Tuning a two-helix minibinder against a four-helix bundle

The binder covers a largely helical face of its target, a four-helix bundle protein from Bacillaceae. Aromatic and aliphatic side chains run along this face, with charged groups around them.

Target sequence: MSVKEQYDRGMQEVRAFLKTETTWQDLTIEEFSEYSSLFKSLLLLSELVMREGVYPEEYLKEKLQLIYRSIKRLLF

Starting binder, 72 residues: MSAAERAEALAERVLDIVDEVDEIVEEFRDAVERGRDTRRTRRRVLRKFRRAPRRYNDAVEEYDELEEELAR

Predicted starting complex, target first:
């Protein structure tokens, strides 16, 4: 799975989670903050990819996998 | 506009989205601190937050188009 594919999948999971009114209405400010922080991490990695050539591909893959694990923990 | 300038503009749009998310989190935190964690507040915050993934998807689509142009 490519870096972009992992990022897009994580992004879709966050958006799907936040679309349901029931799920969102049960979130504490701390939980919302955690989701927002993960979304920001995904945005910042995307910004780095768009500026390409600054970081080694292996480094980007490692960062995305850590972010993806964090998203999965929040959804479960 | 050059390919590099287009990519930089897209990266800057993504950073603008980060700023918007920060503002939304702060709005919600302020409301909670004032005892205004209400259904109305949550609907407003969620409506604003849902824009951010949409804006991001638009930027990614434009970036994908740029990559396709450069690959030709």
């Amino acid at each position: 799975m490519s870096v972009k594919e992992q990022y897009d999948r994580g992004m879709q999971e966050v958006r799907a989670f936040l679309k349901t009114e029931t799920t969102w209405q049960d979130l504490t400010i701390e939980e919302f903050s955690e989701y927002s922080s993960l979304f920001k991490s995904l945005l910042l990695l995307s910004e780095l990819v768009m500026r390409e050539g600054v970081y080694p591909e292996e480094y980007l893959k490692e960062k995305l996998q850590l972010i993806y694990r964090s998203i999965k923990r929040l959804l479960f | 506009m050059s390919a590099a300038e287009r990519a930089e503009a897209l990266a800057e749009r993504v950073l603008d989205i980060v700023d918007e998310v920060d503002e939304i989190v702060e709005e919600f935190r302020d409301a909670v601190e004032r005892g205004r964690d209400t259904r109305r507040t949550r609907r407003r915050v969620l409506r604003k937050f849902r824009r951010a993934p949409r804006r991001y998807n638009d930027a990614v689509e434009e970036y994908d188009e740029l990559e396709e142009e450069l690959a030709r």

The binder's first helix follows the target from Arg51 past Leu43 and Lys40 to Ile29. Its second helix returns from the target's Trp24 past Phe39 and Arg15 to Met50. All structures and binding outcomes described here are computed, and none has been measured. Each variant adds substitutions to the binder's best version so far, called the working design.

Variant 1. V21K+N57Q changes the binder's Val21, which rests against target Phe39 and Lys40, and Asn57, which hydrogen-bonds to target Arg15. With these in place, the binder is predicted to underperform the starting design by a wide margin, and both are dropped. No reliable bound structure emerges. A lysine between an aromatic ring and another positive charge is a plausible cause, though neither change is tested alone.

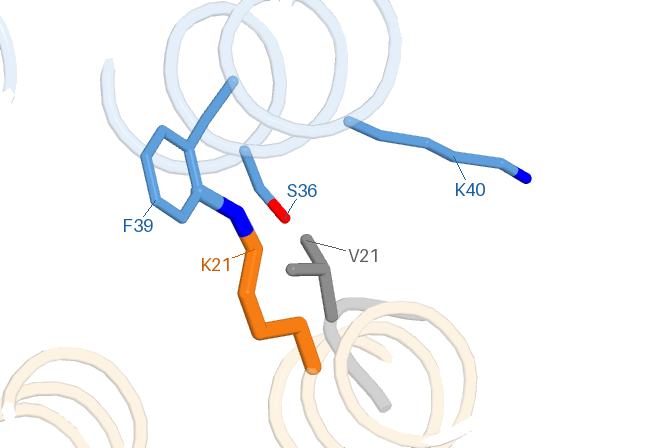
V21K near Ser36, Phe39 and Lys40, with the old side chain gray, the new one orange and the target's residues blue. Only one of the repeated predictions is pictured each time, with dashes for its possible hydrogen bonds; a bond that most other predictions lack is treated as absent in the text.

Variant 2. A11M+F28L replaces the binder's Ala11, next to target Arg51, and Phe28, which lies against target Ile29 and Phe32. Assuming the binder acquires both, the complex is expected to be less stable, so the starting design stands. The binder's placement is again uncertain. Methionine may crowd a tight spot, or leucine may cover less than the ring does.

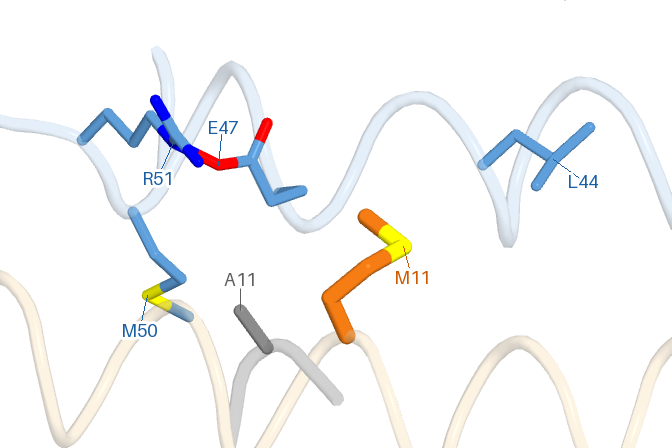
A11M near target Leu44, Glu47, Met50 and Arg51.

Variant 3. L46M+N57E alters the binder's Leu46, in contact with target Trp24, and Asn57, the partner of target Arg15. For predicted binding, the pair is beneficial, and this becomes the working design. Met46 keeps the tryptophan contact, while Glu57 lies against Arg15 and forms a salt bridge. Replacing a neutral hydrogen bond with a charge pair probably helps, although the flexible methionine may contribute too.

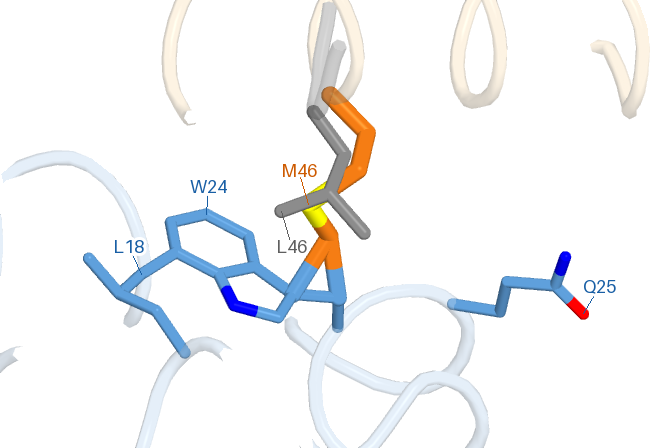
L46M near target Leu18, Trp24 and Gln25.

Variant 4. R42L+R50Q replaces binder arginines that hydrogen-bond to the target's backbone, Arg42 at Gln25 and Leu27, and Arg50 at Leu18. With this pair, the modelled hold on the target loosens sharply, and both arginines stay. No dependable pose is found. Leucine's side chain cannot donate hydrogen bonds and glutamine has less reach, so either loss could matter.

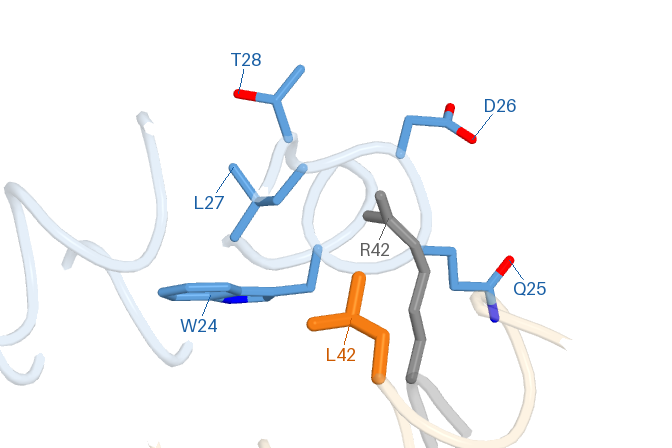
R42L beside the target stretch from Trp24 to Thr28.

Variant 5. V25F+R29Q changes the binder's Val25, against target Phe32 and Ser33, and Arg29, which touches target Ile29 and hydrogen-bonds to Ser33. The resulting binder is predicted to underperform the working design and is set aside. Phe25 adds a contact with Ile29, and Gln29 stays against Ile29 but loses the hydrogen bond. The extra bulk may fit poorly or fail to repay that loss.

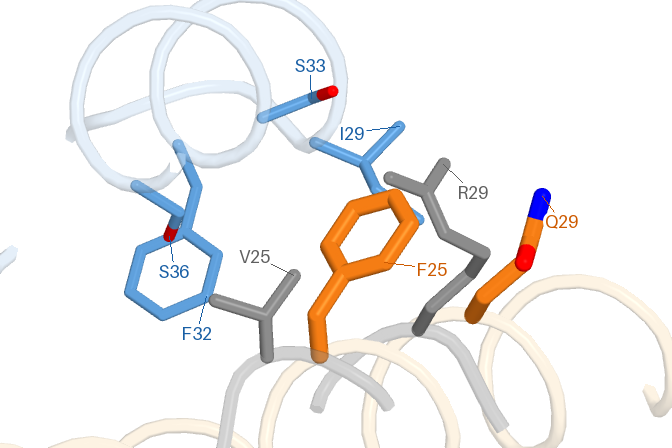
V25F+R29Q near target Ile29, Phe32, Ser33 and Ser36.

Variant 6. L15F+R42N replaces the binder's Leu15, which leans on target Glu47, and Arg42, with its bonds to the target's backbone. If the binder acquires both, the complex is expected to be much less stable, and neither is kept. The model cannot settle on a pose. Asparagine can donate hydrogen bonds but may be too short here. Together with variant 4, this points toward arginine's reach, though Phe15 could also be responsible.

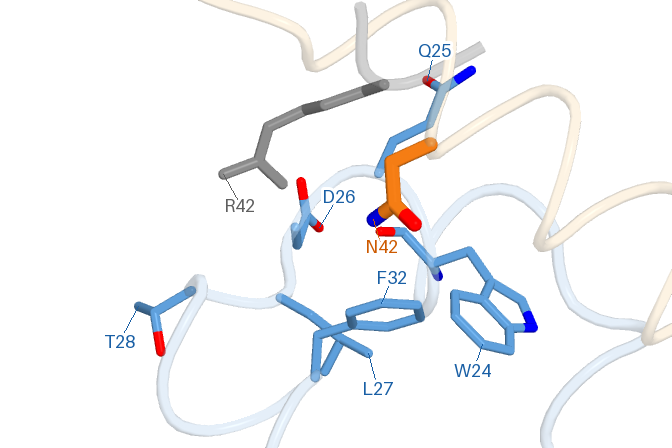
R42N near target Trp24 to Thr28 and Phe32, with the variant overlaid on the working design's pose.

Variant 7. E12N+P53F changes the binder's Glu12, salt-bridged to target Arg51, and Pro53, which touches target Phe39. The pair is computed to be beneficial for binding and joins the working design. Asn12 holds Arg51 through a hydrogen bond, and Phe53 spans Arg15, Leu18 and Phe39, while the binder's Ala52 loses contact with Phe39. The ring likely fills space that proline leaves open, and removing a proline may also steady the helix.

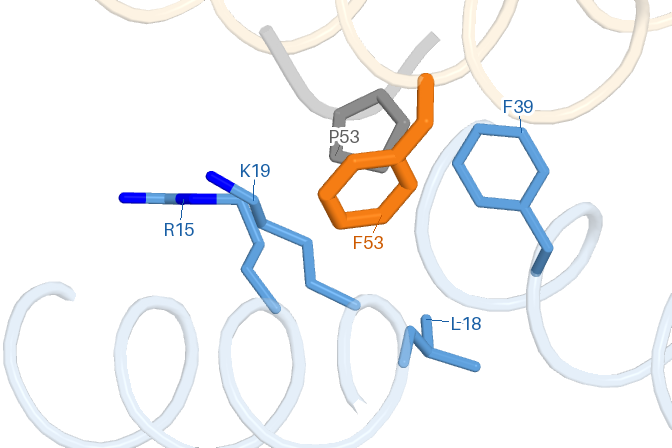
P53F among target Arg15, Leu18, Lys19 and Phe39.

Variant 8. F53L+Y56L replaces that binder ring and Tyr56, which contacts target Phe39, Leu42, Leu43 and Ser46 and hydrogen-bonds to the serine. With both leucines, the predicted grip loosens, so the rings remain. Leu53 no longer reaches Arg15, and Leu56 keeps only Phe39 and Leu43. Leucine suits the nonpolar surroundings but appears too small, and it has no hydroxyl to offer Ser46.

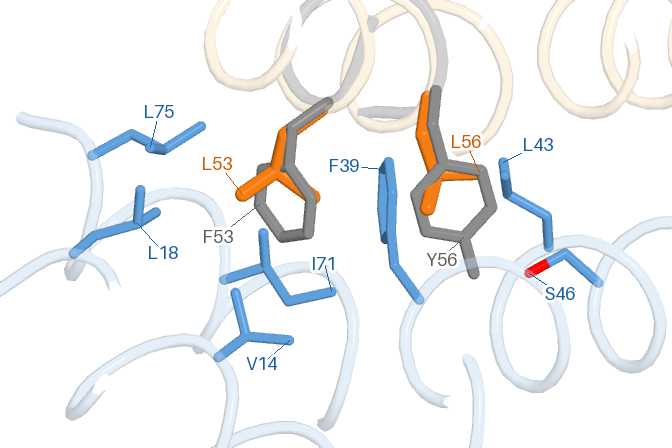
F53L+Y56L near target Val14, Leu18, Phe39, Leu43 and Ser46, with the earlier binder overlaid on the new pose.

Variant 9. N12S+L15I alters the binder's Asn12, hydrogen-bonded to target Arg51, and Leu15, against target Glu47. With these in place, the binder is predicted to roughly match the working design, which is retained. Ser12 only grazes Arg51, and Ile15 preserves the Glu47 contact. Elsewhere, the binder's Met46 and Phe49 gain target Phe17, and Arg50 bonds to the backbone of target Leu18. The hydrogen bond from position 12 seems dispensable, unless these gains mask its loss.

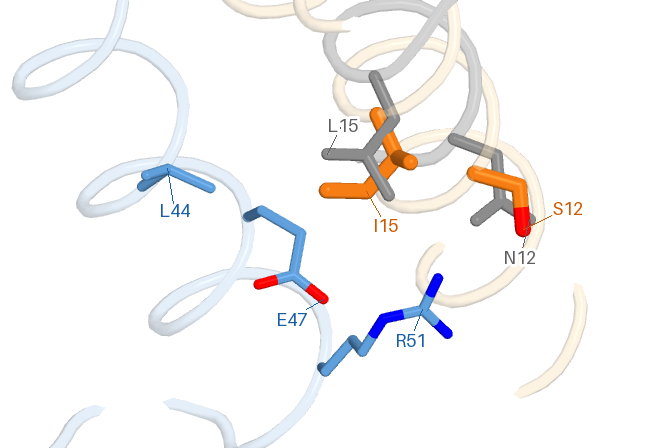
N12S+L15I near target Leu44, Glu47 and Arg51.

Variant 10. R50Y+E57Q removes the charges of the binder's Arg50, now salt-bridged to target Glu21, and Glu57, which only brushes target Arg15 in this model. Given both substitutions, the complex is expected to be less stable, and they are discarded. Tyr50 rests on target Lys19, and Gln57 hydrogen-bonds to Arg15. These neutral contacts probably do not make up for the lost charge complementarity.

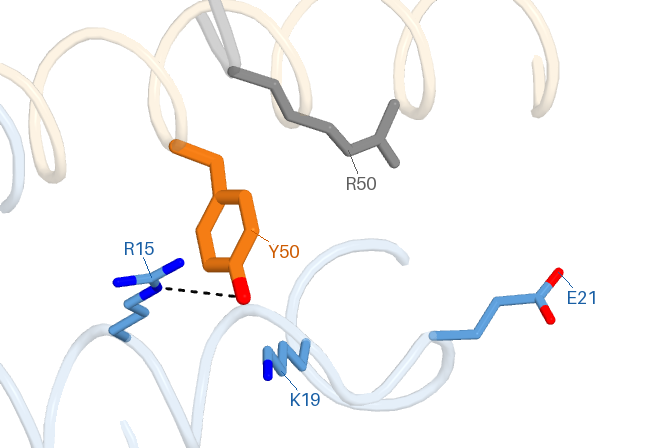
R50Y near target Arg15, Lys19 and Glu21.

Variant 11. V25G+F53T shrinks the binder's Val25, on target Phe32, and Phe53, across target Arg15, Leu18 and Phe39. For predicted binding, the pair is detrimental and is not carried forward. Gly25 makes no lasting contact, and Thr53 scarcely reaches Leu18 and Phe39. The binder's Ile24 and Arg29 also lose target Phe32 and Ile29, respectively. Both helices likely cover less nonpolar surface, and glycine may weaken the first helix.

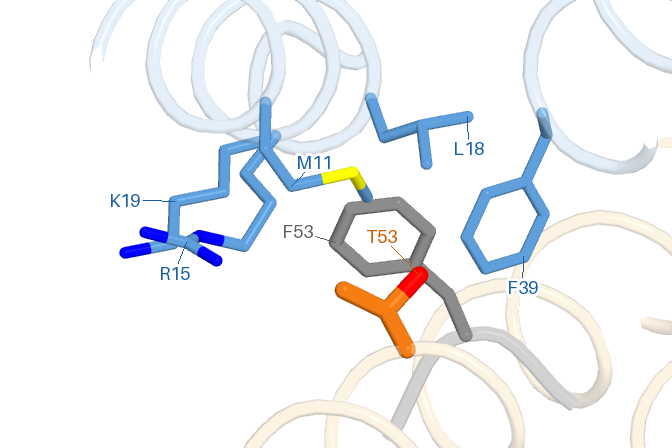
F53T near target Met11, Arg15, Leu18, Lys19 and Phe39.

Variant 12. A59I+V60Q changes the binder's Ala59 and Val60, both in marginal contact with target Met50. With this pair, the modelled hold tightens, giving a new working design. Ile59 still only skims Met50, and Gln60 lightly touches Tyr7, Ser46 and Met50. Farther away, the binder's Val21 gains target Ser36 and Phe28 gains target Leu27 and Thr28, while Arg42 loses its bond to the Leu27 backbone. The local contacts do not explain the improvement, which might reflect a small shift in how the binder sits.

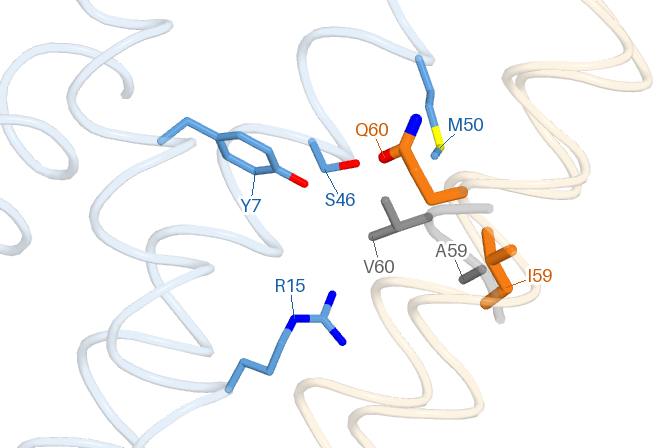
A59I+V60Q near target Tyr7, Arg15, Ser46 and Met50.

Variant 13. F53L+E57R replaces the binder's Phe53, now nestled among target Met11, Val14, Arg15, Leu18 and Phe39, and Glu57, salt-bridged to Arg15. This binder is predicted to fall far short of the working design and is dropped. Leu53 retains only Leu18 and Phe39, and Arg57 sits near the like charge of target Lys19. The binder's Phe28 also loses target Leu27 and Thr28. Repulsion probably compounds the poorer filling.

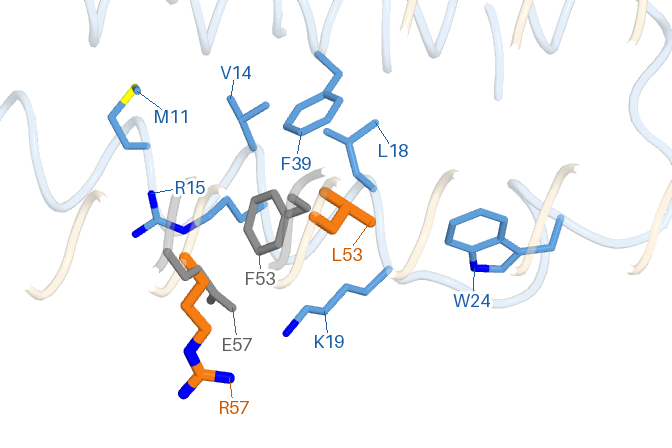
F53L+E57R near target Met11, Val14, Arg15, Leu18, Lys19 and Phe39.

Variant 14. M46W+F53A changes the binder's Met46, surrounded by target Phe17, Leu18, Trp24, Leu27 and Phe32, and the same Phe53 ring. Should the binder acquire both, the complex is expected to be less stable, so the working design stands. Trp46 lies along Glu21, Trp24 and Gln25, and Ala53 makes only faint contact with Phe39. Tryptophan seems too bulky for methionine's pocket, while alanine leaves the neighboring one nearly empty.

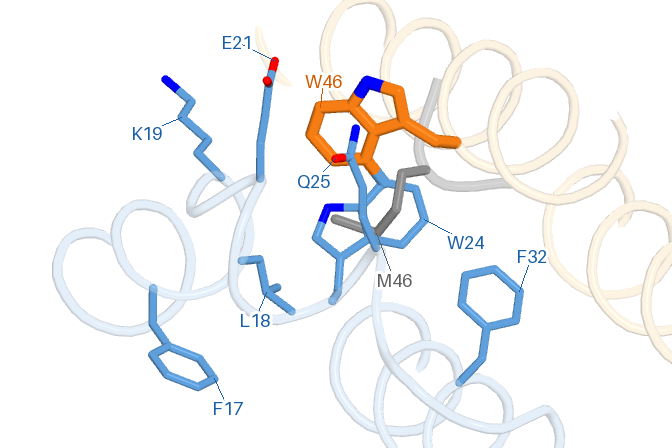
M46W near target Phe17, Leu18, Glu21, Trp24, Gln25 and Phe32.

Variant 15. E8W+V18K replaces the binder's Glu8, salt-bridged to target Arg51, and Val18, against target Lys40, Leu43 and Leu44. For predicted binding, the pair is about neutral and is not adopted. Trp8 lies on Arg51 and hydrogen-bonds to its backbone, while Lys18 keeps Lys40 and Leu44 but loses Leu43. The binder's Gln60 gains a hydrogen bond to target Tyr7. Lysine's carbon chain may partly stand in for valine, or a gain at one site may cancel a loss at the other.

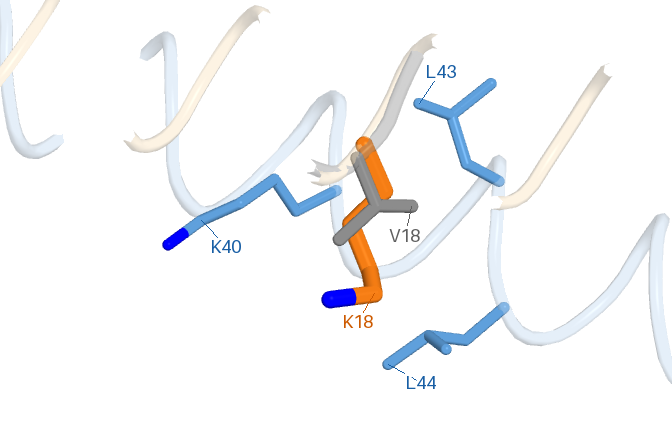
V18K near target Lys40, Leu43 and Leu44.

Variant 16. V14R+Y63Q changes the binder's Val14, against target Leu43 and Met50, and Tyr63, also on Met50. With these, the computed hold loosens greatly, and neither is kept. Arg14 trades its nonpolar contacts for a hydrogen bond to target Ser46, and Gln63 hardly meets Met50. The binder's Leu15 and Phe28 lose contacts too. Uncovering Met50 and bringing a charge into a hydrophobic patch probably cost more than the new bond returns.

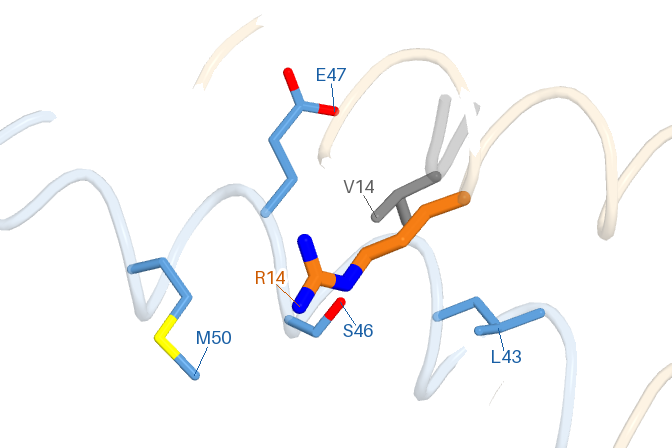
V14R near target Leu43, Ser46, Glu47 and Met50.

Variant 17. A11E+V32D puts acids in place of the binder's Ala11, beside target Met50 and Arg51, and Val32, on target Ile29. With both present, the binder is predicted to underperform the working design badly, and they are discarded. Glu11 gains a salt bridge to target Arg51 and a hydrogen bond to target Tyr55, but leaves Met50 and approaches the like charge of Glu47. Asp32 remains against nonpolar Ile29. Repulsion and the cost of shielding charges from water likely outweigh the new bonds.

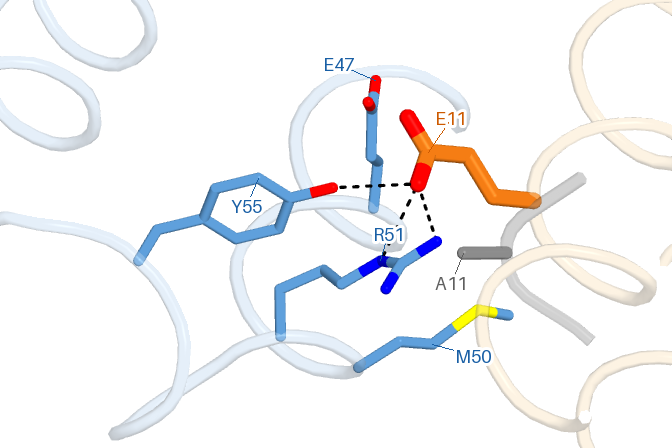
A11E near target Glu47, Met50, Arg51 and Tyr55.

The best design overall is variant 12, carrying E12N+L46M+P53F+N57E+A59I+V60Q. It is predicted to bind far better than the starting design, with a confidently modelled interface.

Final binder: MSAAERAEALANRVLDIVDEVDEIVEEFRDAVERGRDTRRTRRRVMRKFRRAFRRYEDIQEEYDELEEELAR

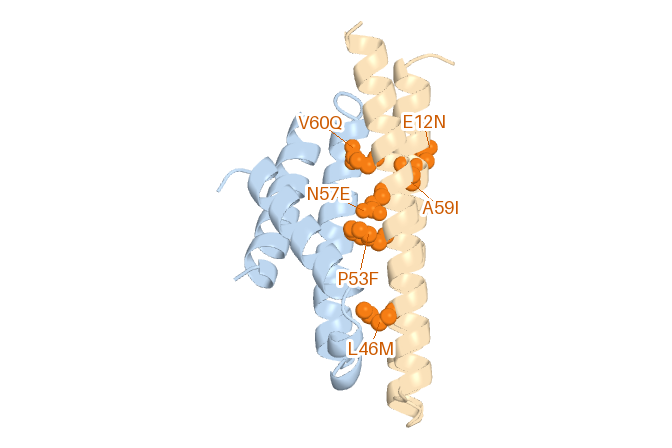
The final complex, with the target pale blue, the binder pale orange and the side chains that differ from the start as orange spheres.

Since substitutions are always paired, preferences at single positions remain inferences. The predictions favor a well-filled nonpolar center on the binder's second helix: flexible Met46 beside target Trp24, Phe49 and Phe53 over target Leu18 and Phe39, and Tyr56 offering its hydroxyl to target Tyr7 and Ser46. Every variant that shrinks Phe53 fares worse. On the first helix, they favor compact Ala11, Val14, Val21, Val25 and Val32, with the Phe28 ring against target Ile29 and Phe32. The binder's Val14 and Tyr63 together cover target Met50.

Around this center, the predictions favor long, positive Arg42 and Arg50 reaching the target's backbone, and an acid at 57 facing target Arg15. Binder positions 8, 12 and 18 appear more forgiving, and 15 tolerates isoleucine. Ile59 and Gln60 are favored as a pair, for unclear reasons. The changes to avoid are charges at the binder's nonpolar positions 14, 21 and 32, an acid near target Glu47, a base near target Lys19, and extra bulk at binder positions 11, 25 and 46.